User: The target is the actinomycete phosphocarrier protein HPr: MAERRVKVGSSVGLHARPANLFCSAAKQQPAKVTIGTADGERGPVDAASILSVMGLGVRSGEEVVLTSSDDADGETAVATLADLLVRDLDSAPA
The starting design is a 74-residue minibinder: QIHLSNAAIAREIERLIRRLERAMAAGDAAEVERIEQESKAFLNRYAVGDGMPDRVNRLADRLNGLFMEWRASQ

In silico complex, binder last:
Amino acid sequence: MAERRVKVGSSVGLHARPANLFCSAAKQQPAKVTIGTADGERGPVDAASILSVMGLGVRSGEEVVLTSSDDADGETAVATLADLLVRDLDSAPA
Amino acid sequence: QIHLSNAAIAREIERLIRRLERAMAAGDAAEVERIEQESKAFLNRYAVGDGMPDRVNRLADRLNGLFMEWRASQ
Repeated sequence: MAERRVKVGSSVGLHARPANLFCSAAKQQPAKVTIGTADGERGPVDAASILSVMGLGVRSGEEVVLTSSDDADGETAVATLADLLVRDLDSAPA
Repeated sequence: QIHLSNAAIAREIERLIRRLERAMAAGDAAEVERIEQESKAFLNRYAVGDGMPDRVNRLADRLNGLFMEWRASQ
């Protein structure tokens, strides 16, 4: 399995605005990605499903695990989404 | 091919919230599950995108909050 662990950089966690950006990116990936909390207590859920992602209740700085297929597409997908999650996606302009 | 305005998207989320609040007050778990599936489909189709206005995002957060509250109470 392609797998990446990442701490969420968004100052508000994966609320609707940052979750929206993340799910939009997940829909564009060449492979399906699942996301869950690193402690295994919440998820995994489909990274492209915004209500499921928000339902994880991920807070700022909480570690999540991204998982995908064990091939080049899956490696690309988890790397891309992990890179996105470390950023503060909540800093959109007013 | 159906396009919805941001106002129409907000109104539909508000409608889902009211329907969910009624189902929760009634303890109607089957209806809560149906609303959840409808909410997933609607949000994934219409409420995902970089330019989504704050009002829509706040309504989506409120809807999610109700589902989390329901799950915690079960």
How does it sit on the target?

Expert: It uses helices 2 and 3 and the loop between them. Binder K40, L43 and F67 gather around target L51, while binder N44 hydrogen-bonds to target K27 and I50. In the loop, V48 rests against target N20, C23, S24 and I50. Along helix 3, N57 and D61 cover target H15, A16 and R17, and binder N64 bonds to the backbone of target M54 and G55. All structures here are predicted, and the binding outcomes are computed from them rather than measured.

User: Could A47G with D54N weaken the interaction with the target?

Expert: Unlikely; predicted binding stays similar. Binder position 47 bonds to target N20 through its backbone, which glycine still supplies, and binder position 54 only grazes target R17 either way. New hydrogen bonds from binder N44 and D50 to target S49 and S24 bring no clear benefit. The starting sequence remains the working design.

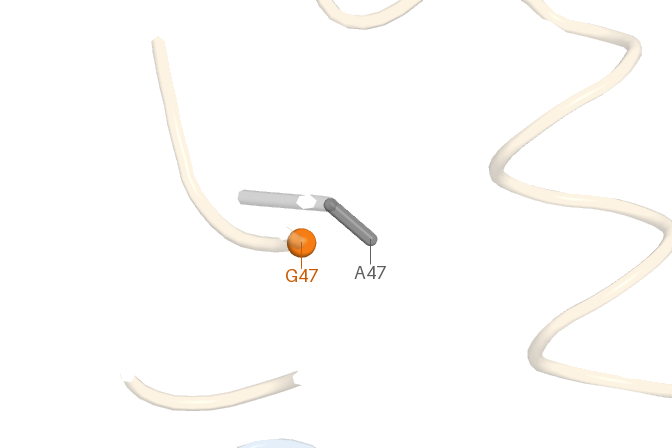
Binder A47G is shown with the old residue gray and the new orange; target residues, blue in close-ups, are too distant to be drawn here. Throughout, dashed lines are the polar contacts of just the one model drawn; the text follows the consensus of the predictions, so the two can differ.

User: Would you expect V48N with D50S to destabilise the complex?

Expert: Yes, the complex is predicted to be less stable, so neither is kept. Binder V48 fits against a target patch that includes nonpolar C23 and I50, whereas asparagine only skims target N20, S24 and K27. Binder position 50 is marginal before and after, making the lost valine packing the likelier cause.

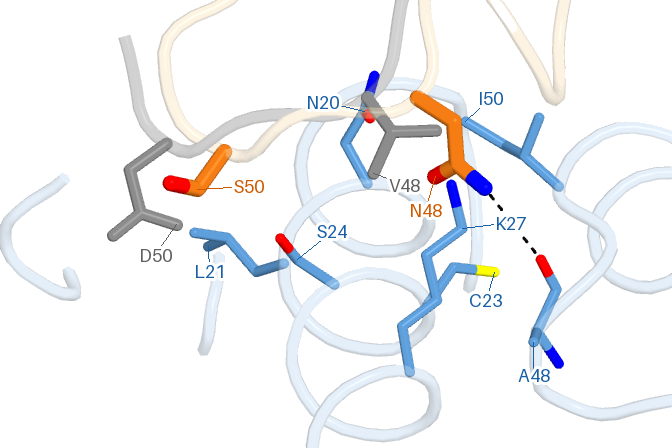
Binder V48N and D50S are shown with target N20, L21, C23, S24, K27 and I50.

User: Describe how the N44D, M68Y mutant binds compared with the working design.

Expert: It is predicted to bind more tightly, and becomes the working design. Binder D44 keeps the bonds to target K27 and I50 and adds packing and a hydrogen bond with target S49, whose hydroxyl suits a carboxylate. Binder L43 also gains contact with target I50, and binder N64 with target L51. The new Y68 makes no lasting contact, so D44 seems the likelier contributor, though it is not tested alone.

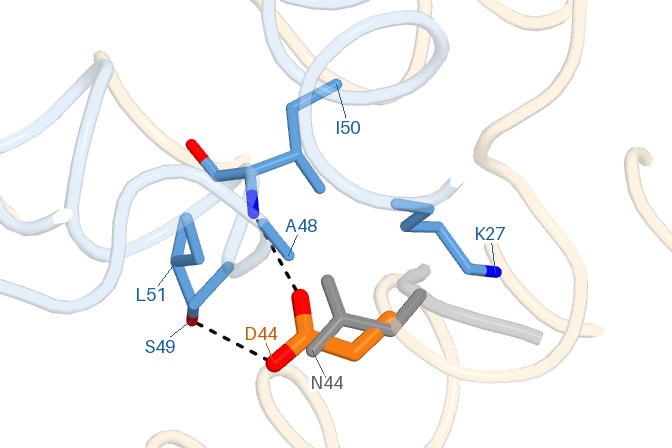
Binder N44D is shown with target K27, A48, S49, I50 and L51.

User: Could V48N with G49S weaken the interaction?

Expert: Yes, predicted binding is far weaker, and both are dropped. In the working design, V48 lies against target C23, S24, K27 and I50, and the binder's G49 backbone bonds to target N20. The mutant cannot be placed reliably, so its contacts are unknown. Losing both a nonpolar side chain and glycine's flexibility may unseat the loop.

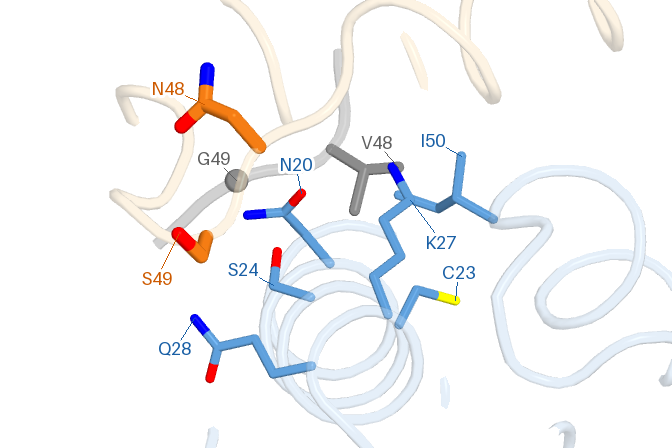
Binder V48N and G49S are shown with target N20, C23, S24, K27 and I50.

User: Would you expect E36K, A47L and F67Y to destabilise the complex?

Expert: Yes, modelled stability falls sharply, so the working design stands. Binder K36 stays at the fringe of target L51, and binder L47 trades a backbone bond to target N20 for contact with target I50. Binder Y67 loses phenylalanine's hold on target L51, and binder L43 and V48 lose some packing. The added hydroxyl may suit that nonpolar spot poorly, but any of the substitutions could contribute.

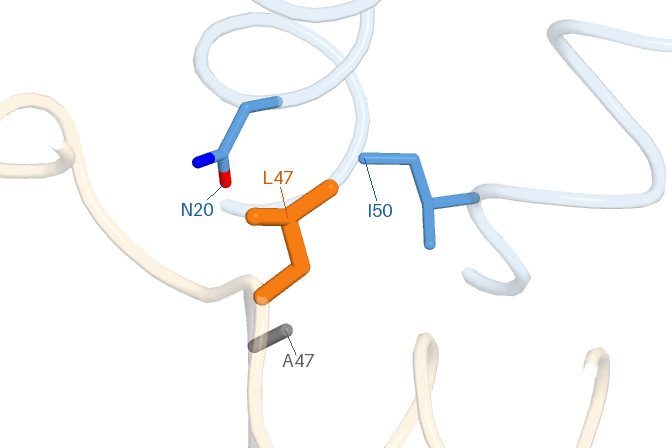
Binder A47L is shown with target N20 and I50.

User: How does the D44Y, V48D, F67I mutant bind compared with the working design?

Expert: It is predicted to bind far more weakly and is discarded. No dependable arrangement emerges, so only the old contacts offer clues. The substitutions remove the carboxylate that bonds to target S49, put a charge by target C23 and I50, and take the aromatic ring away from target L51. Each could plausibly hurt.

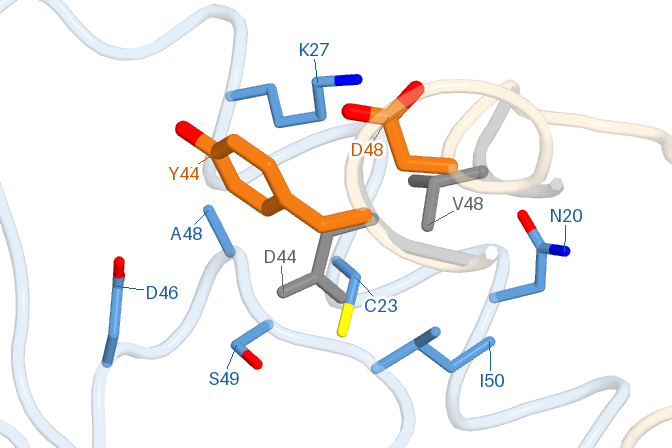
Binder D44Y and V48D, laid onto the earlier design's pose, are shown with target C23, K27, S49 and I50.

User: Could A47L, N57F and Y68M weaken the interaction?

Expert: Unlikely; they are predicted to strengthen it, and all enter the working design. Binder F57 gives up a hydrogen bond to target N20 but lays a broad ring against target A16, R17 and N20. Binder L47 reaches target I50, and the restored M68 brushes target M54, G55 and G57. Binder D61 gains a bond to the backbone of target A16, while binder V48 loses its packing. Burying more nonpolar surface may explain the gain, though L47 also appears in a much poorer mutant and is no guarantee alone.

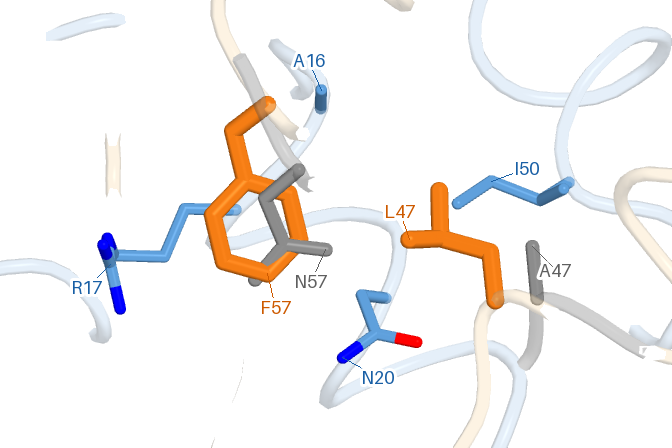
Binder N57F and A47L are shown with target A16, R17, N20 and I50.

User: Would you expect L43S, F57Y and F67Y to destabilise the complex?

Expert: Yes, the predicted loss is large, and none is kept. Binder L43 and F67 both flank target L51, so a small polar serine and an added hydroxyl may spoil that hydrophobic cluster. With no trustworthy placement for the mutant, the part played by F57Y is unclear.

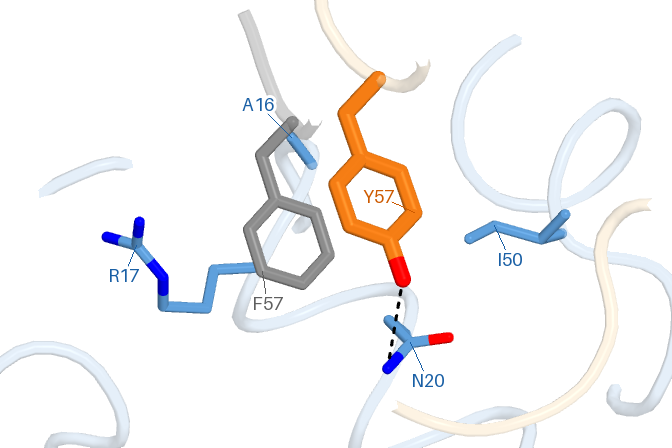
Binder F57Y is shown with target A16, R17, N20 and I50.

User: Describe how the E36Y, M52F, P53G mutant binds compared with the working design.

Expert: It is expected to bind more tightly, and is the new working design. Binder Y36 settles against target L51, which glutamate hardly reaches, and binder V48 regains contact with target K27. Binder F52 and G53 remain at the edge of the interface, near target R17. Either extra cover for target L51 or a reshaped loop could be responsible.

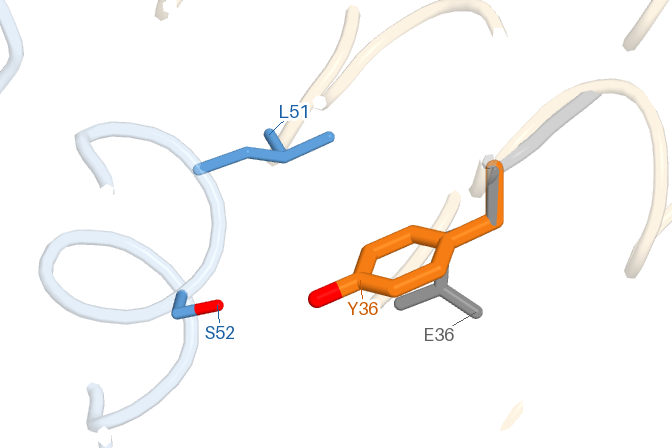
Binder E36Y is shown with target L51 and S52.

User: Could G49N, D50M and A60W weaken the interaction?

Expert: Yes, computed binding is much weaker, with no reliable binding position, so they are dropped. Binder G49 now bonds through its backbone to target S24, and may need a shape that asparagine resists. Binder A60 lies just off target A16 and M54, where tryptophan may not fit. Binder D50 has no stable contact to lose.

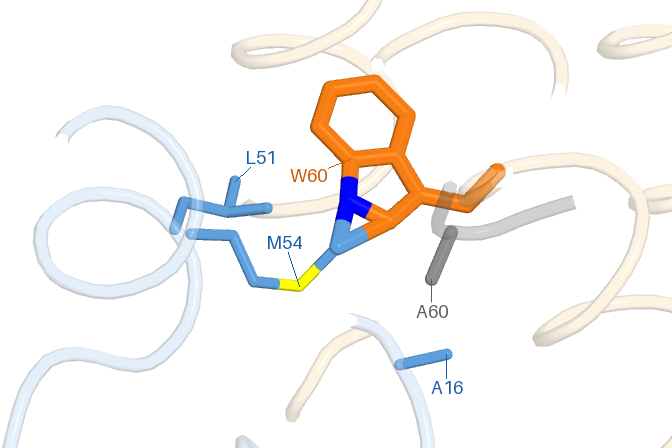
Binder A60W is shown with target A16, L51 and M54.

User: Would you expect G49S with N64V to destabilise the complex?

Expert: Yes, it is predicted to be far less stable, and the working design is unchanged. Binder V64 still touches target M54, but lacks the amide that bonds to the backbone of target M54 and G55. The backbone bond from binder position 49 shifts from target S24 to N20, and binder L43 loses target I50 and L51. Both the missing amide and the altered loop may matter.

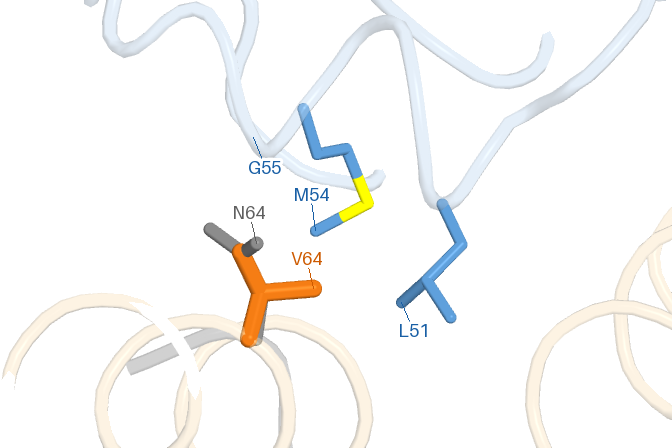
Binder N64V is shown with target L51, M54 and G55.

User: How does the Y36A, K40R mutant compare with the working design?

Expert: It is predicted to bind about as well, and is not adopted. Binder A36 nearly loses touch with target L51, while binder R40 leans on that leucine as lysine does. Binder R71 gains a bond to the backbone of target G55. Either the tyrosine contributes little or these changes offset its loss.

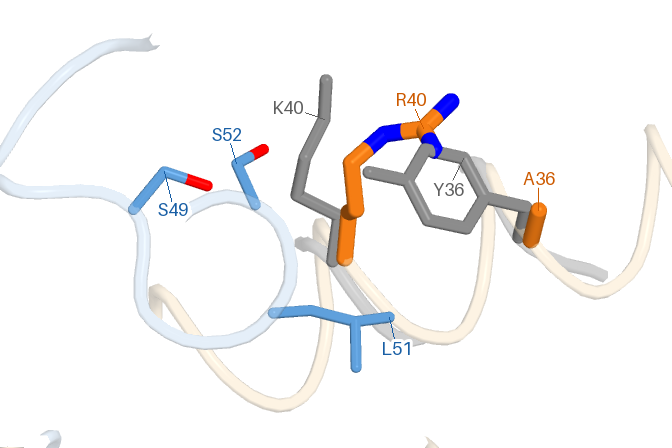
Binder K40R and Y36A are shown with target S49, L51 and S52.

User: Could V48T, G49S and F57Y weaken the interaction?

Expert: Yes, they are predicted to weaken it and are left out. The binder's T48 backbone bonds to target S24, the binder's S49 backbone to target N20 and S24, and binder Y57 keeps the ring contacts while bonding to target N20. However, binder position 48 no longer rests on target K27, and binder D54 loses a salt bridge with target R17. The added hydrogen bonds may not repay those losses, since polar groups must shed water to form them.

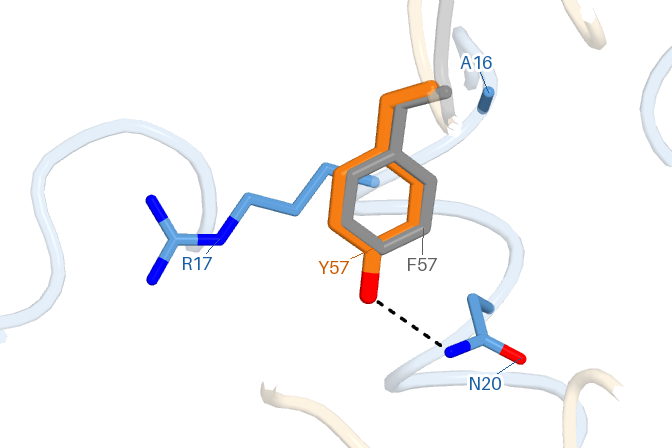
Binder F57Y is shown with target A16, R17 and N20.

User: Would you expect F57D with A60E to destabilise the complex?

Expert: Yes, computed stability drops steeply, so neither is kept. Binder D57 touches only target A16, losing the ring's contact with R17 and N20. Binder E60 bonds to target N20 and binder D50 pairs with target R17, but binder D44 loses its bonds to target K27 and S49, and binder L47 leaves target I50. Charges beside nonpolar target A16 and M54 may shift the whole binder.

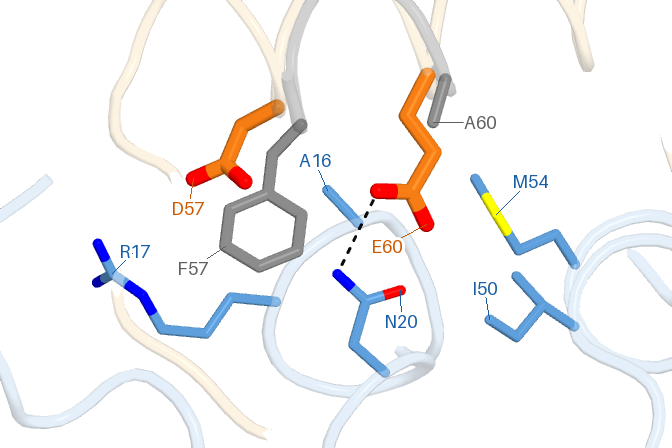
Binder F57D and A60E are shown with target A16, R17, N20, I50 and M54.

User: Describe how the L47Y, F52Y mutant binds compared with the working design.

Expert: It is predicted to bind far more weakly and is set aside. Binder Y47 keeps contact with target I50 and extends to target N20 and A16, bonding to the latter's backbone, while binder Y52 stays peripheral. Binder F57 loses target N20, and binder D54 loses its salt bridge with target R17. The larger residue at 47 may crowd out better contacts.

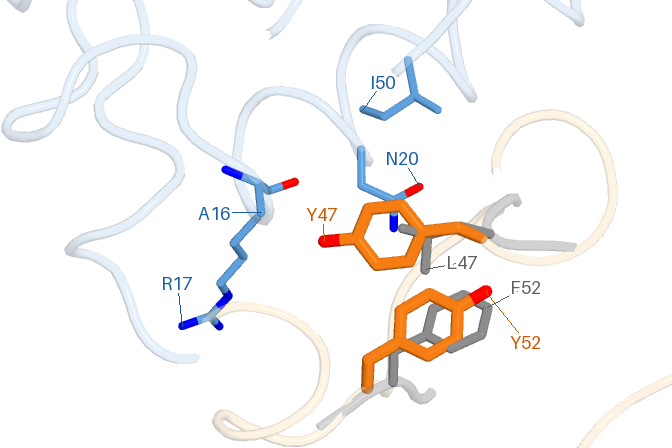
Binder L47Y and F52Y are shown with target A16, R17, N20 and I50.

User: Could I2P, Y36K and D50P weaken the interaction?

Expert: Unlikely; modelled binding stays similar, and the working design is retained. Binder positions 2 and 50 make no sustained contact before or after. Binder K36 only grazes target L51, and binder R71 again bonds to the backbone of target G55. This suggests that Y36 is dispensable. With K36 and L47 each tolerated in some setting, F67Y also becomes the main suspect in the earlier mutant that combines them.

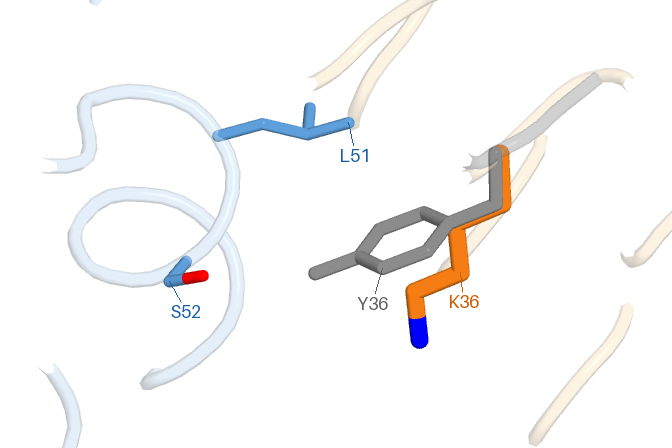
Binder Y36K is shown with target L51 and S52.

User: Which design is best overall?

Expert: The working design, carrying E36Y, N44D, A47L, M52F, P53G and N57F: QIHLSNAAIAREIERLIRRLERAMAAGDAAEVERIYQESKAFLDRYLVGDGFGDRVFRLADRLNGLFMEWRASQ
It is predicted to bind far better than the start, with a confidently modelled interface.

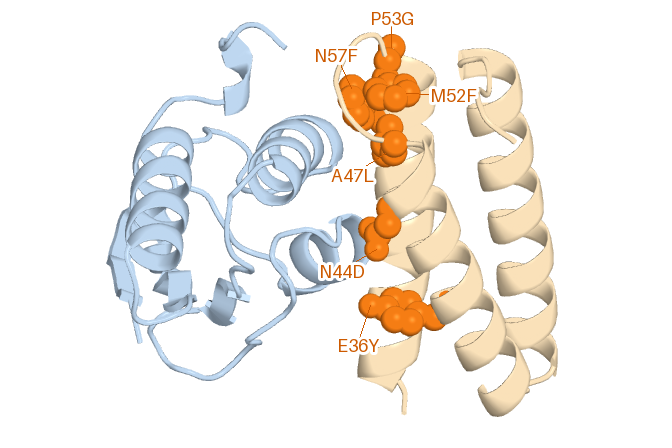
The final complex is shown with the target pale blue, the binder pale orange and the side chains that differ from the start as orange spheres.

User: What does this target want from a binder?

Expert: The predictions favor nonpolar cover for target I50 and L51, supplied by binder L43, L47 and F67, and a phenylalanine at binder 57 across target A16, R17 and N20. Around these they favor well-placed polar side chains: binder D44 at target S49, binder D54 at target R17, binder D61 at the backbone of target A16, and binder N64 at the backbone of target M54 and G55. The binder loop does best with valine at 48 and glycine at 49, while positions 36 and 50 appear tolerant and 40 accepts arginine.

They argue against polar replacements at binder 43, 48 and 57, tyrosine at 47 or 67, bulk or charge at 60, and losing the amide at 64. Since the substitutions all come in groups, each of these preferences is an inference.